# Minibinder designs against a Klebsiella pneumoniae PAAR domain-containing protein

Target sequence: VAELESMLQRPVLHIFRGATIGSLTRHGGVIRETSGKSTLDGHYSARVGDKVVYPDGREATIICGAGKGRVMHGESMALVGSMLDNGDEIISTPQGCQMFVFREGDALPDGFLTVPGDKH

Starting binder: SKKTVNITLRKDPDGNLYFRKLIRSKKSSFEIEYKLPKSQISKFDYDDLGLDDEEIRLFKKELKKLLQ

Backbone model:
């Protein structure tokens, strides 16, 4: 109990929220449809592979998300901060119920916000 | 290798359920937090919470204690 309470007192470094229908991207896109049935705060949750639609009718594909931090029927949850295949980024979400919290000393789950084919 | 999960539940002053799952393993360490509206307590879908079978059992145990 004391050990658990100490772990929860470590400073929060990063918060990441799930993206849903209605999430916006930096360059004016929006998530209008999702492939899964899970919800966050009554909004359908987006996942890797879902599309973003722009005012001119073009689309882009979400290419990273929570990785093994949350998988929804084979694809990871999309997040604020997820990248698209055109280089755009999700920047907002209408849901207010769910977040990932990373504190000092924490380690990201495998694949968390990792773009496929990234070389290092 | 072996995952450790800690689940805590509490009600906030407005009666909403505040759920925290702390996950630790060899490869990762992080928290998932959910704030669930009071109107959804009897209707929530465990798939929406991302819980595996063992975590569902832990969640239900804590929920039963909280609602007694």

All structures and binding effects described here are computed, and none is measured.

Design 1. F19L replaces a phenylalanine on the binder's second strand that has no lasting contact with the target. The mutation is expected to improve binding. L19 also stays clear of the target, while binder K35 gains packing against target C97. Any benefit is probably indirect, perhaps through how the binder's sheet settles. This design becomes the reference.

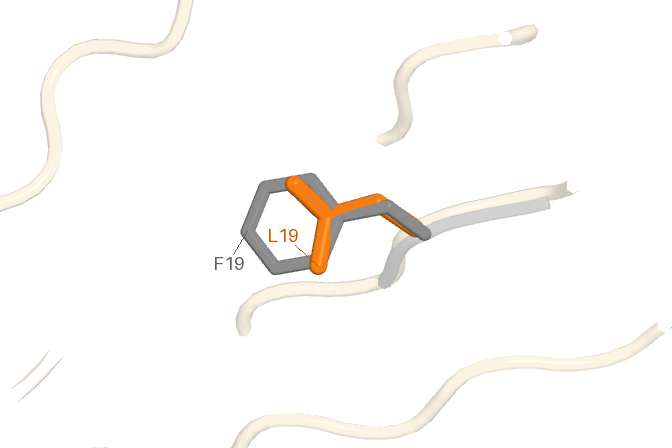
F19L, with no target residue near enough to draw; close-ups show old side chains in gray, new ones in orange and target residues in blue. The close-ups each come from a single predicted structure, whose polar contacts are dashed; a bond that most other predictions lack is treated as absent in the text.

Design 2. R20M removes a second-strand arginine that rests on target L8 and lies near the like charge of target R103. With R20M installed, the model predicts an equivalent binder. Methionine only grazes L8, so relief from repulsion may be offset by lost packing, or neither may matter much. The reference is unchanged.

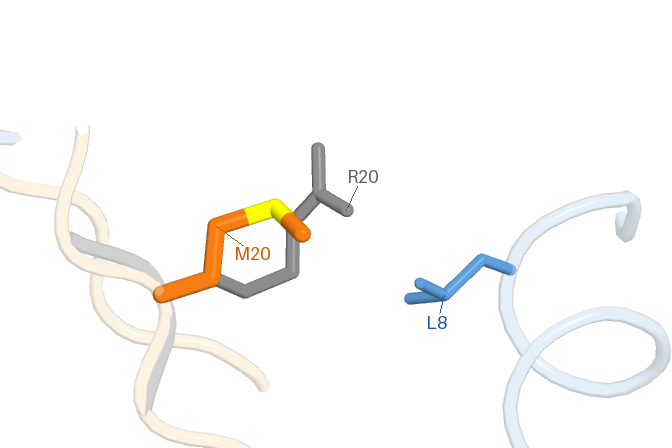
R20M beside target L8.

Design 3. E31Y and E33D alter the third strand, which pairs with a strand of the target. E31 makes a backbone hydrogen bond and packs with target V101, and forms a salt bridge with target R103; E33 bonds to the backbone of target M99 and packs against that residue. Here the pair sharply lowers predicted binding. No reliable bound structure emerges. Tyrosine cannot form the salt bridge, and aspartate is shorter and less suited to a strand than glutamate, so either could contribute. Both are dropped.

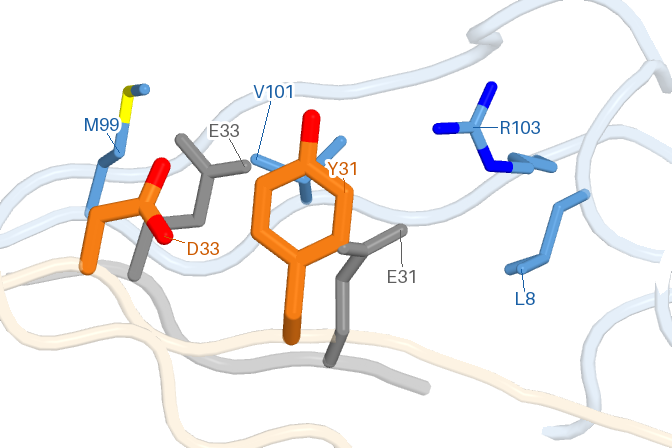
E31Y and E33D with target L8, M99, V101 and R103.

Design 4. N6I changes a first-strand residue touching target L4, and S29A, F30H and E31T change the start of the third strand. S29 hydrogen bonds to target D106 and A107, F30 sits among target G69, F100, F102 and P109, and E31 pairs with target R103. The set is expected to weaken binding greatly. I6 still touches L4, but A29 retains only a backbone bond to D106. H30 loses G69 and F100 while picking up D106, and T31 offers R103 a hydrogen bond instead of a salt bridge. A more polar ring in a hydrophobic patch and a missing charge are plausible causes, though they cannot be separated. The reference stays.

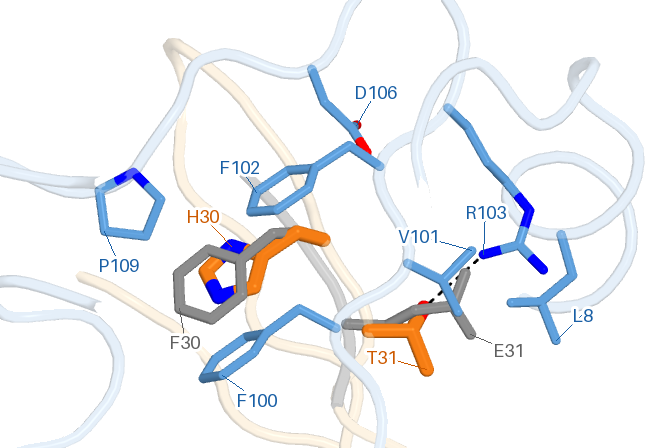
F30H and E31T near target F100, V101, F102, R103, D106 and P109.

Design 5. R20W replaces the arginine on target L8, and K27R changes a loop lysine that brushes target A107, L108 and D110. With both installed, the binder is predicted to be inferior. W20 finds no stable contact, R27 remains peripheral, and packing is lost between binder N6 and target L4 and between binder K35 and target C97. The bulky tryptophan may disturb how the sheet sits, but this design does not isolate it. Neither mutation is kept.

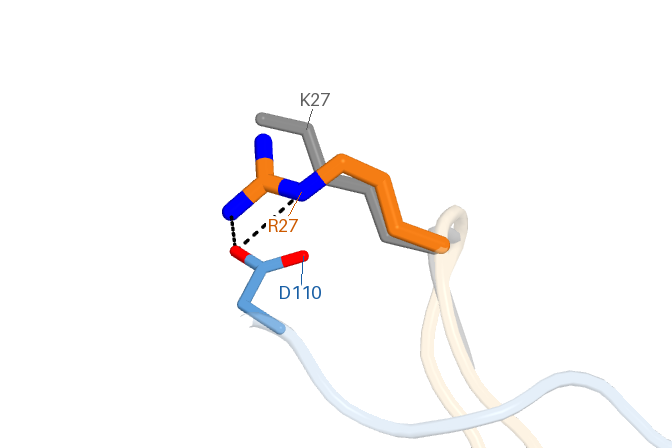
K27R beside target D110.

Design 6. S28P, E31H, E33H and D48N come together. Loop residue S28 leans on target P109, E31 and E33 hold the strand pairing at target V101 and M99, and loop residue D48 packs on target S38 and T39 and hydrogen bonds to T39. Here the mutations lower predicted binding severely. The model cannot place the binder with confidence. Three acidic groups vanish, including the partner of target R103, and proline constrains the entry to the third strand, so several explanations are possible. The set is discarded.

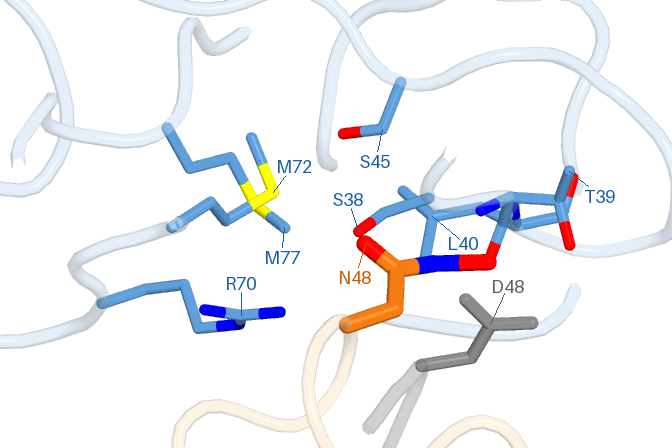
D48N among target residues including S38, T39, L40 and R70.

Design 7. F30Y and E31S revisit the hydrophobic contact and the salt bridge. They accompany D47S, at a loop residue hydrogen bonded to target S38 and R70, and L49F, at one that skims R70. The combination is expected to weaken binding substantially. Y30 keeps target F100, F102 and P109 but loses G69. S31 makes only a hydrogen bond to target R103, S47 loses S38, and F49 remains marginal. Binder E33 picks up a salt bridge to R103, which apparently does not make up for these losses. The reference holds.

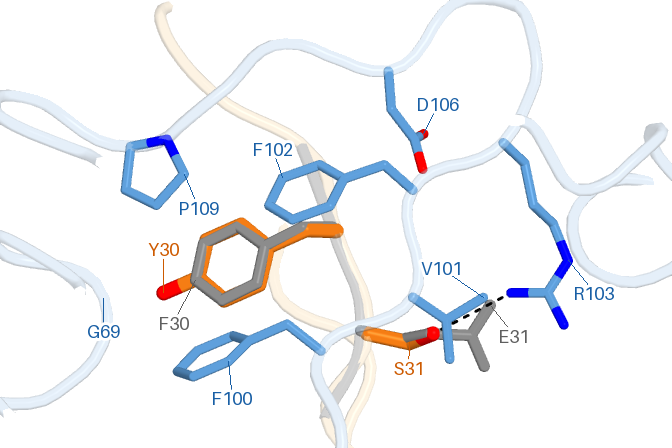
F30Y and E31S with target G69, F100, V101, F102, R103 and P109.

Design 8. F30L and E31Q replace the ring lying against target F100 and F102 and the acid facing target R103. With these installed, the prediction is a far inferior binder. L30 reaches only F102 and P109 of the target. Q31 preserves the contacts with target V101 but trades the salt bridge for a hydrogen bond, and binder S29 loses its bond to target D106. Similar polarity at 30 and similar shape at 31 seem insufficient, suggesting that the ring, the charge or both matter. Neither carries forward.

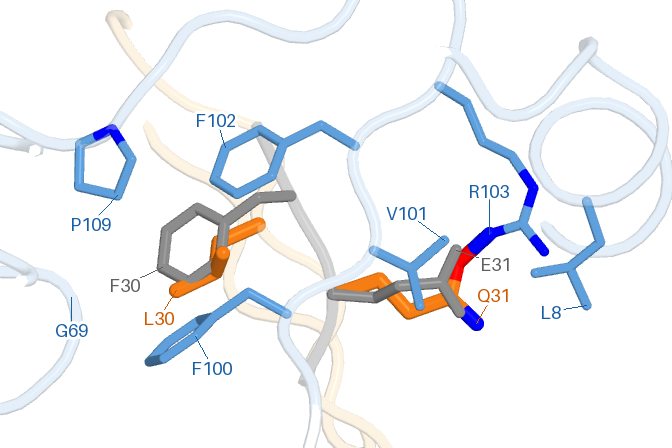
F30L and E31Q with target G69, F100, V101, F102, R103 and P109.

Design 9. R20D and R24P remove two second-strand arginines. R20 touches target L8, while R24 packs on target M7 and forms a salt bridge with target E3. Here the pair lowers predicted binding by a wide margin. Neither new residue holds a contact, and the binder shifts, bringing its K11 and P13 to target G69 and D110 and its R10 near the target's own R10. Proline lacks a backbone NH and may distort the sheet, which could outweigh any gain from an acid near target R103. Both are set aside.

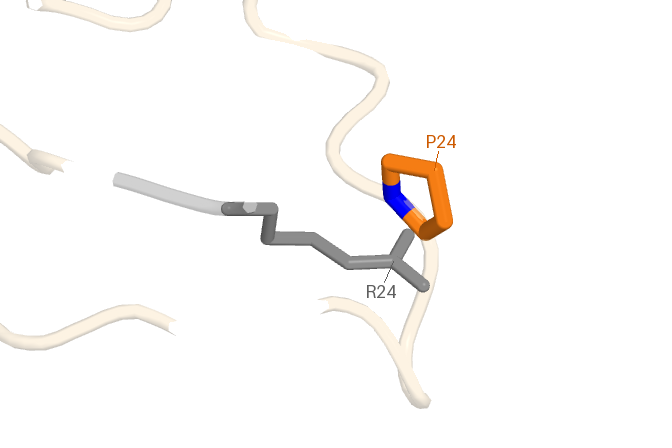
R24P, with the old binder laid onto the new pose and no target residue near enough to draw.

Design 10. E33I replaces the glutamate lying on target M99, and P37K replaces a loop proline with no regular target contact. The pair is expected to improve binding. I33 keeps the backbone bond and packs on both M99 and V101 of the target, while K37 forms a salt bridge with target D41. Isoleucine favors strands and suits these nonpolar neighbors, and lysine reaches an acid beyond the strand's end. Either or both may account for the gain. This is the new reference.

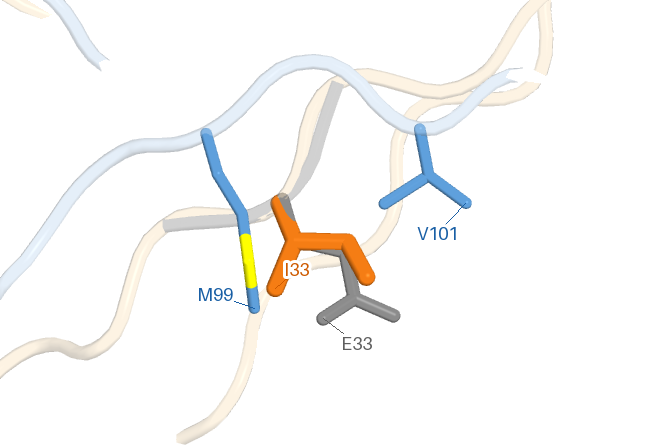
E33I against target M99 and V101.

Design 11. Y34G removes the third-strand side chain that packs on target Q98. With Y34G installed, the binder is modelled as far inferior. G34 merely grazes target C97, and the effects spread: binder I33 loses its packing on target M99, S28 leaves target P109, and D47 loses its bond to target S38. The tyrosine probably supports the interface beyond its own contact, and flexible glycine may also loosen the strand. Y34 is retained.

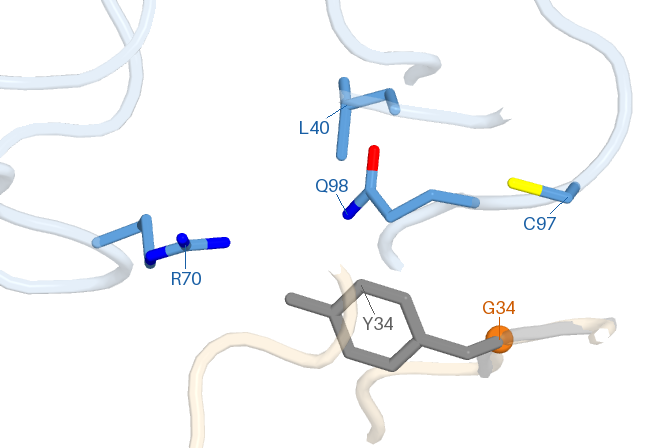
Y34G near target L40, R70, C97 and Q98.

Design 12. S29N changes the serine bonded to target D106 and A107, and I32L changes the third-strand residue packed on target F100. Here the two lower predicted binding. N29 keeps the serine's contacts and L32 adds target Q98, so the contacts do not explain the decline. Both replacements are generally less favorable in strands, which may contribute. The reference is unchanged.

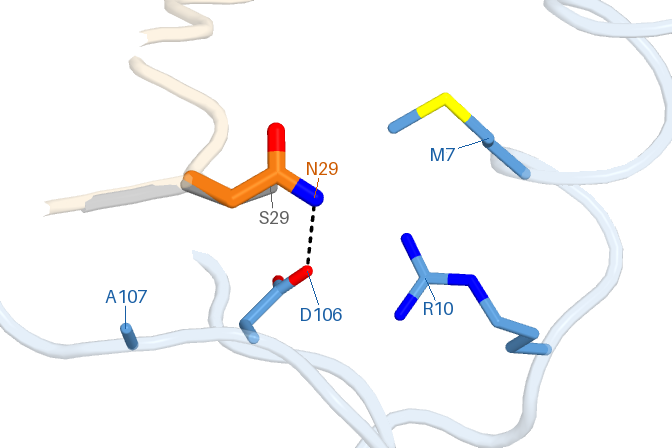
S29N near target M7, R10, D106 and A107.

Design 13. I33F changes the residue covering target M99 and V101. It comes with Q40K and F44I in the loop and L58E in the helix, all at positions without persistent target contact. The set is expected to improve binding. F33 keeps the same partners and the other three remain off the interface, while binder N6, R20 and R24 lose their interactions with target L4, R103 and E3, respectively. A broader ring may cover the nonpolar surface better, but effects on the binder's own fold are also possible. All four enter the reference.

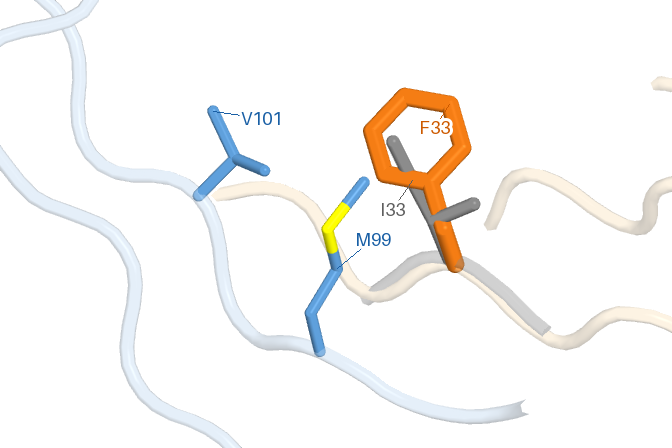
I33F against target M99 and V101.

Design 14. R24A removes an arginine now near the like charge of target R10. S28V, S29D and E31V change the residues engaging target P109, D106 and R103, respectively. With all four installed, the model predicts a much poorer binder. It finds no dependable placement on the target. D29 would bring an acid up against D106, and V31 cannot pair with the charge of R103; these likely outweigh any relief from R24A. None is kept.

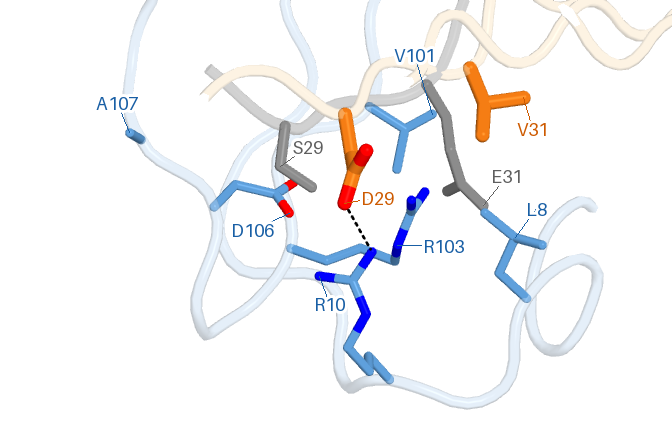
E31V and S29D near target R10, V101, R103, D106 and A107.

Design 15. G50E adds a side chain at a loop position that lightly touches target R70. Here G50E sharply lowers predicted binding. E50 packs on R70 and forms a salt bridge with it, and binder K40 gains one with target D41, but binder D47 loses its hydrogen bonds to target S38 and H73. Glycine may permit a loop shape that positions D47, and the new charge pairs do not appear to compensate. G50 stays.

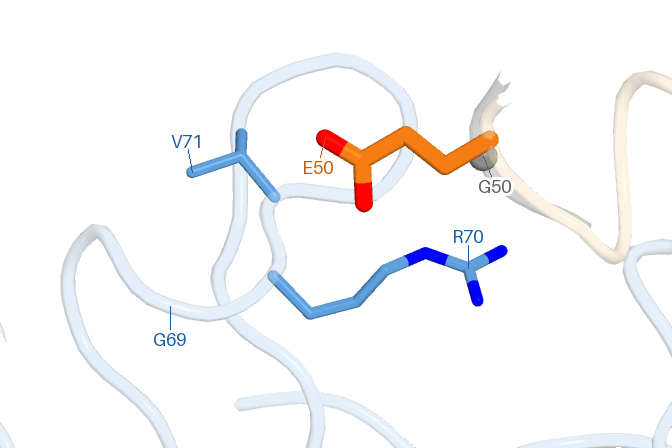
G50E beside target G69, R70 and V71.

Design 16. F30L and F33L replace the rings lying on the target's F100–F102 patch and on its M99 and V101. The pair is expected to weaken binding greatly. L30 touches target G69, F100, F102 and F112 but loses P109, and L33 keeps its partners. Binder E31 shifts its packing from target R103 to V101 but keeps the salt bridge. Leucine may cover these surfaces less fully. Since design 8 also carries F30L, suspicion falls on position 30, although F33L may contribute. Both are dropped.

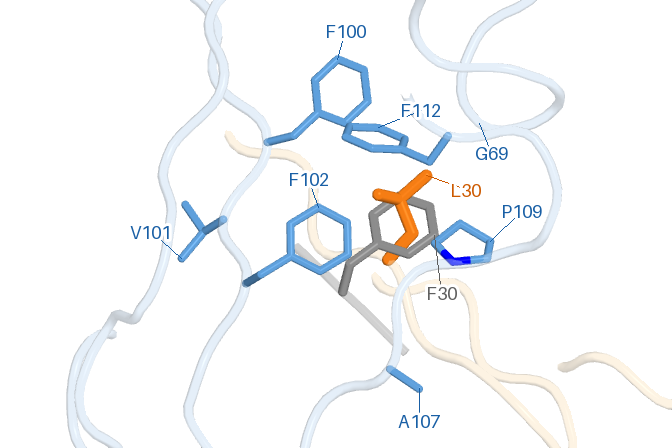
F30L among target G69, F100, F102, P109 and F112.

Design 17. K27R, alone this time, changes the lysine at the fringe of target A107, L108 and D110. With K27R installed, the binder is predicted to be equivalent. Arginine keeps the charge and the same glancing contacts. This suggests that R20W drives the decline in design 5, although the reference differs. K27 is retained.

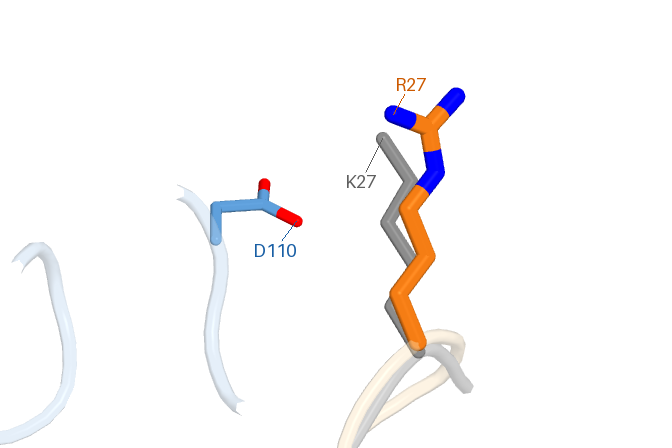
K27R next to target D110.

The best overall is design 13, predicted to bind far better than the start, with a confidently modelled interface. It carries F19L, E33F, P37K, Q40K, F44I and L58E.

Final binder: SKKTVNITLRKDPDGNLYLRKLIRSKKSSFEIFYKLKKSKISKIDYDDLGLDDEEIREFKKELKKLLQ

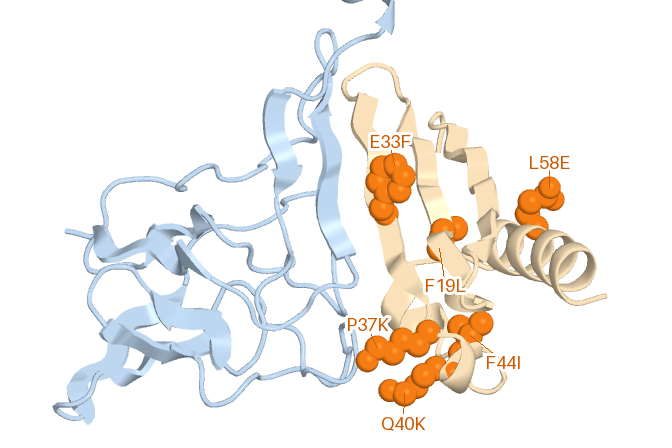
The final complex, with the target in pale blue, the binder in pale orange and side chains that differ from the start as orange spheres.

The predictions favor a binder strand, residues 29 to 35, whose backbone pairs with target A107, V101, M99 and C97. Along it they favor a small hydrogen-bonding serine at 29 for target D106, phenylalanine at 30 for the patch around target F100 and F102, and glutamate at 31 for target R103. Every design that changes 30 or 31 is predicted to be far worse, though neither position is changed alone. Next come isoleucine at 32 on target F100, a hydrophobic residue at 33 over target M99 and V101, with phenylalanine in the best design, and tyrosine at 34 on target Q98.

Beyond the strand, the predictions favor lysine at 37 for target D41 and aspartates at 47 and 48 for target S38, T39 and H73, with glycine kept at 50. The binder tolerates methionine at 20 and arginine at 27 without predicted gain. The results argue against glycine at 34, proline in the second strand, leucine in place of the interface rings, and adding a salt bridge at the expense of the loop's hydrogen bonds.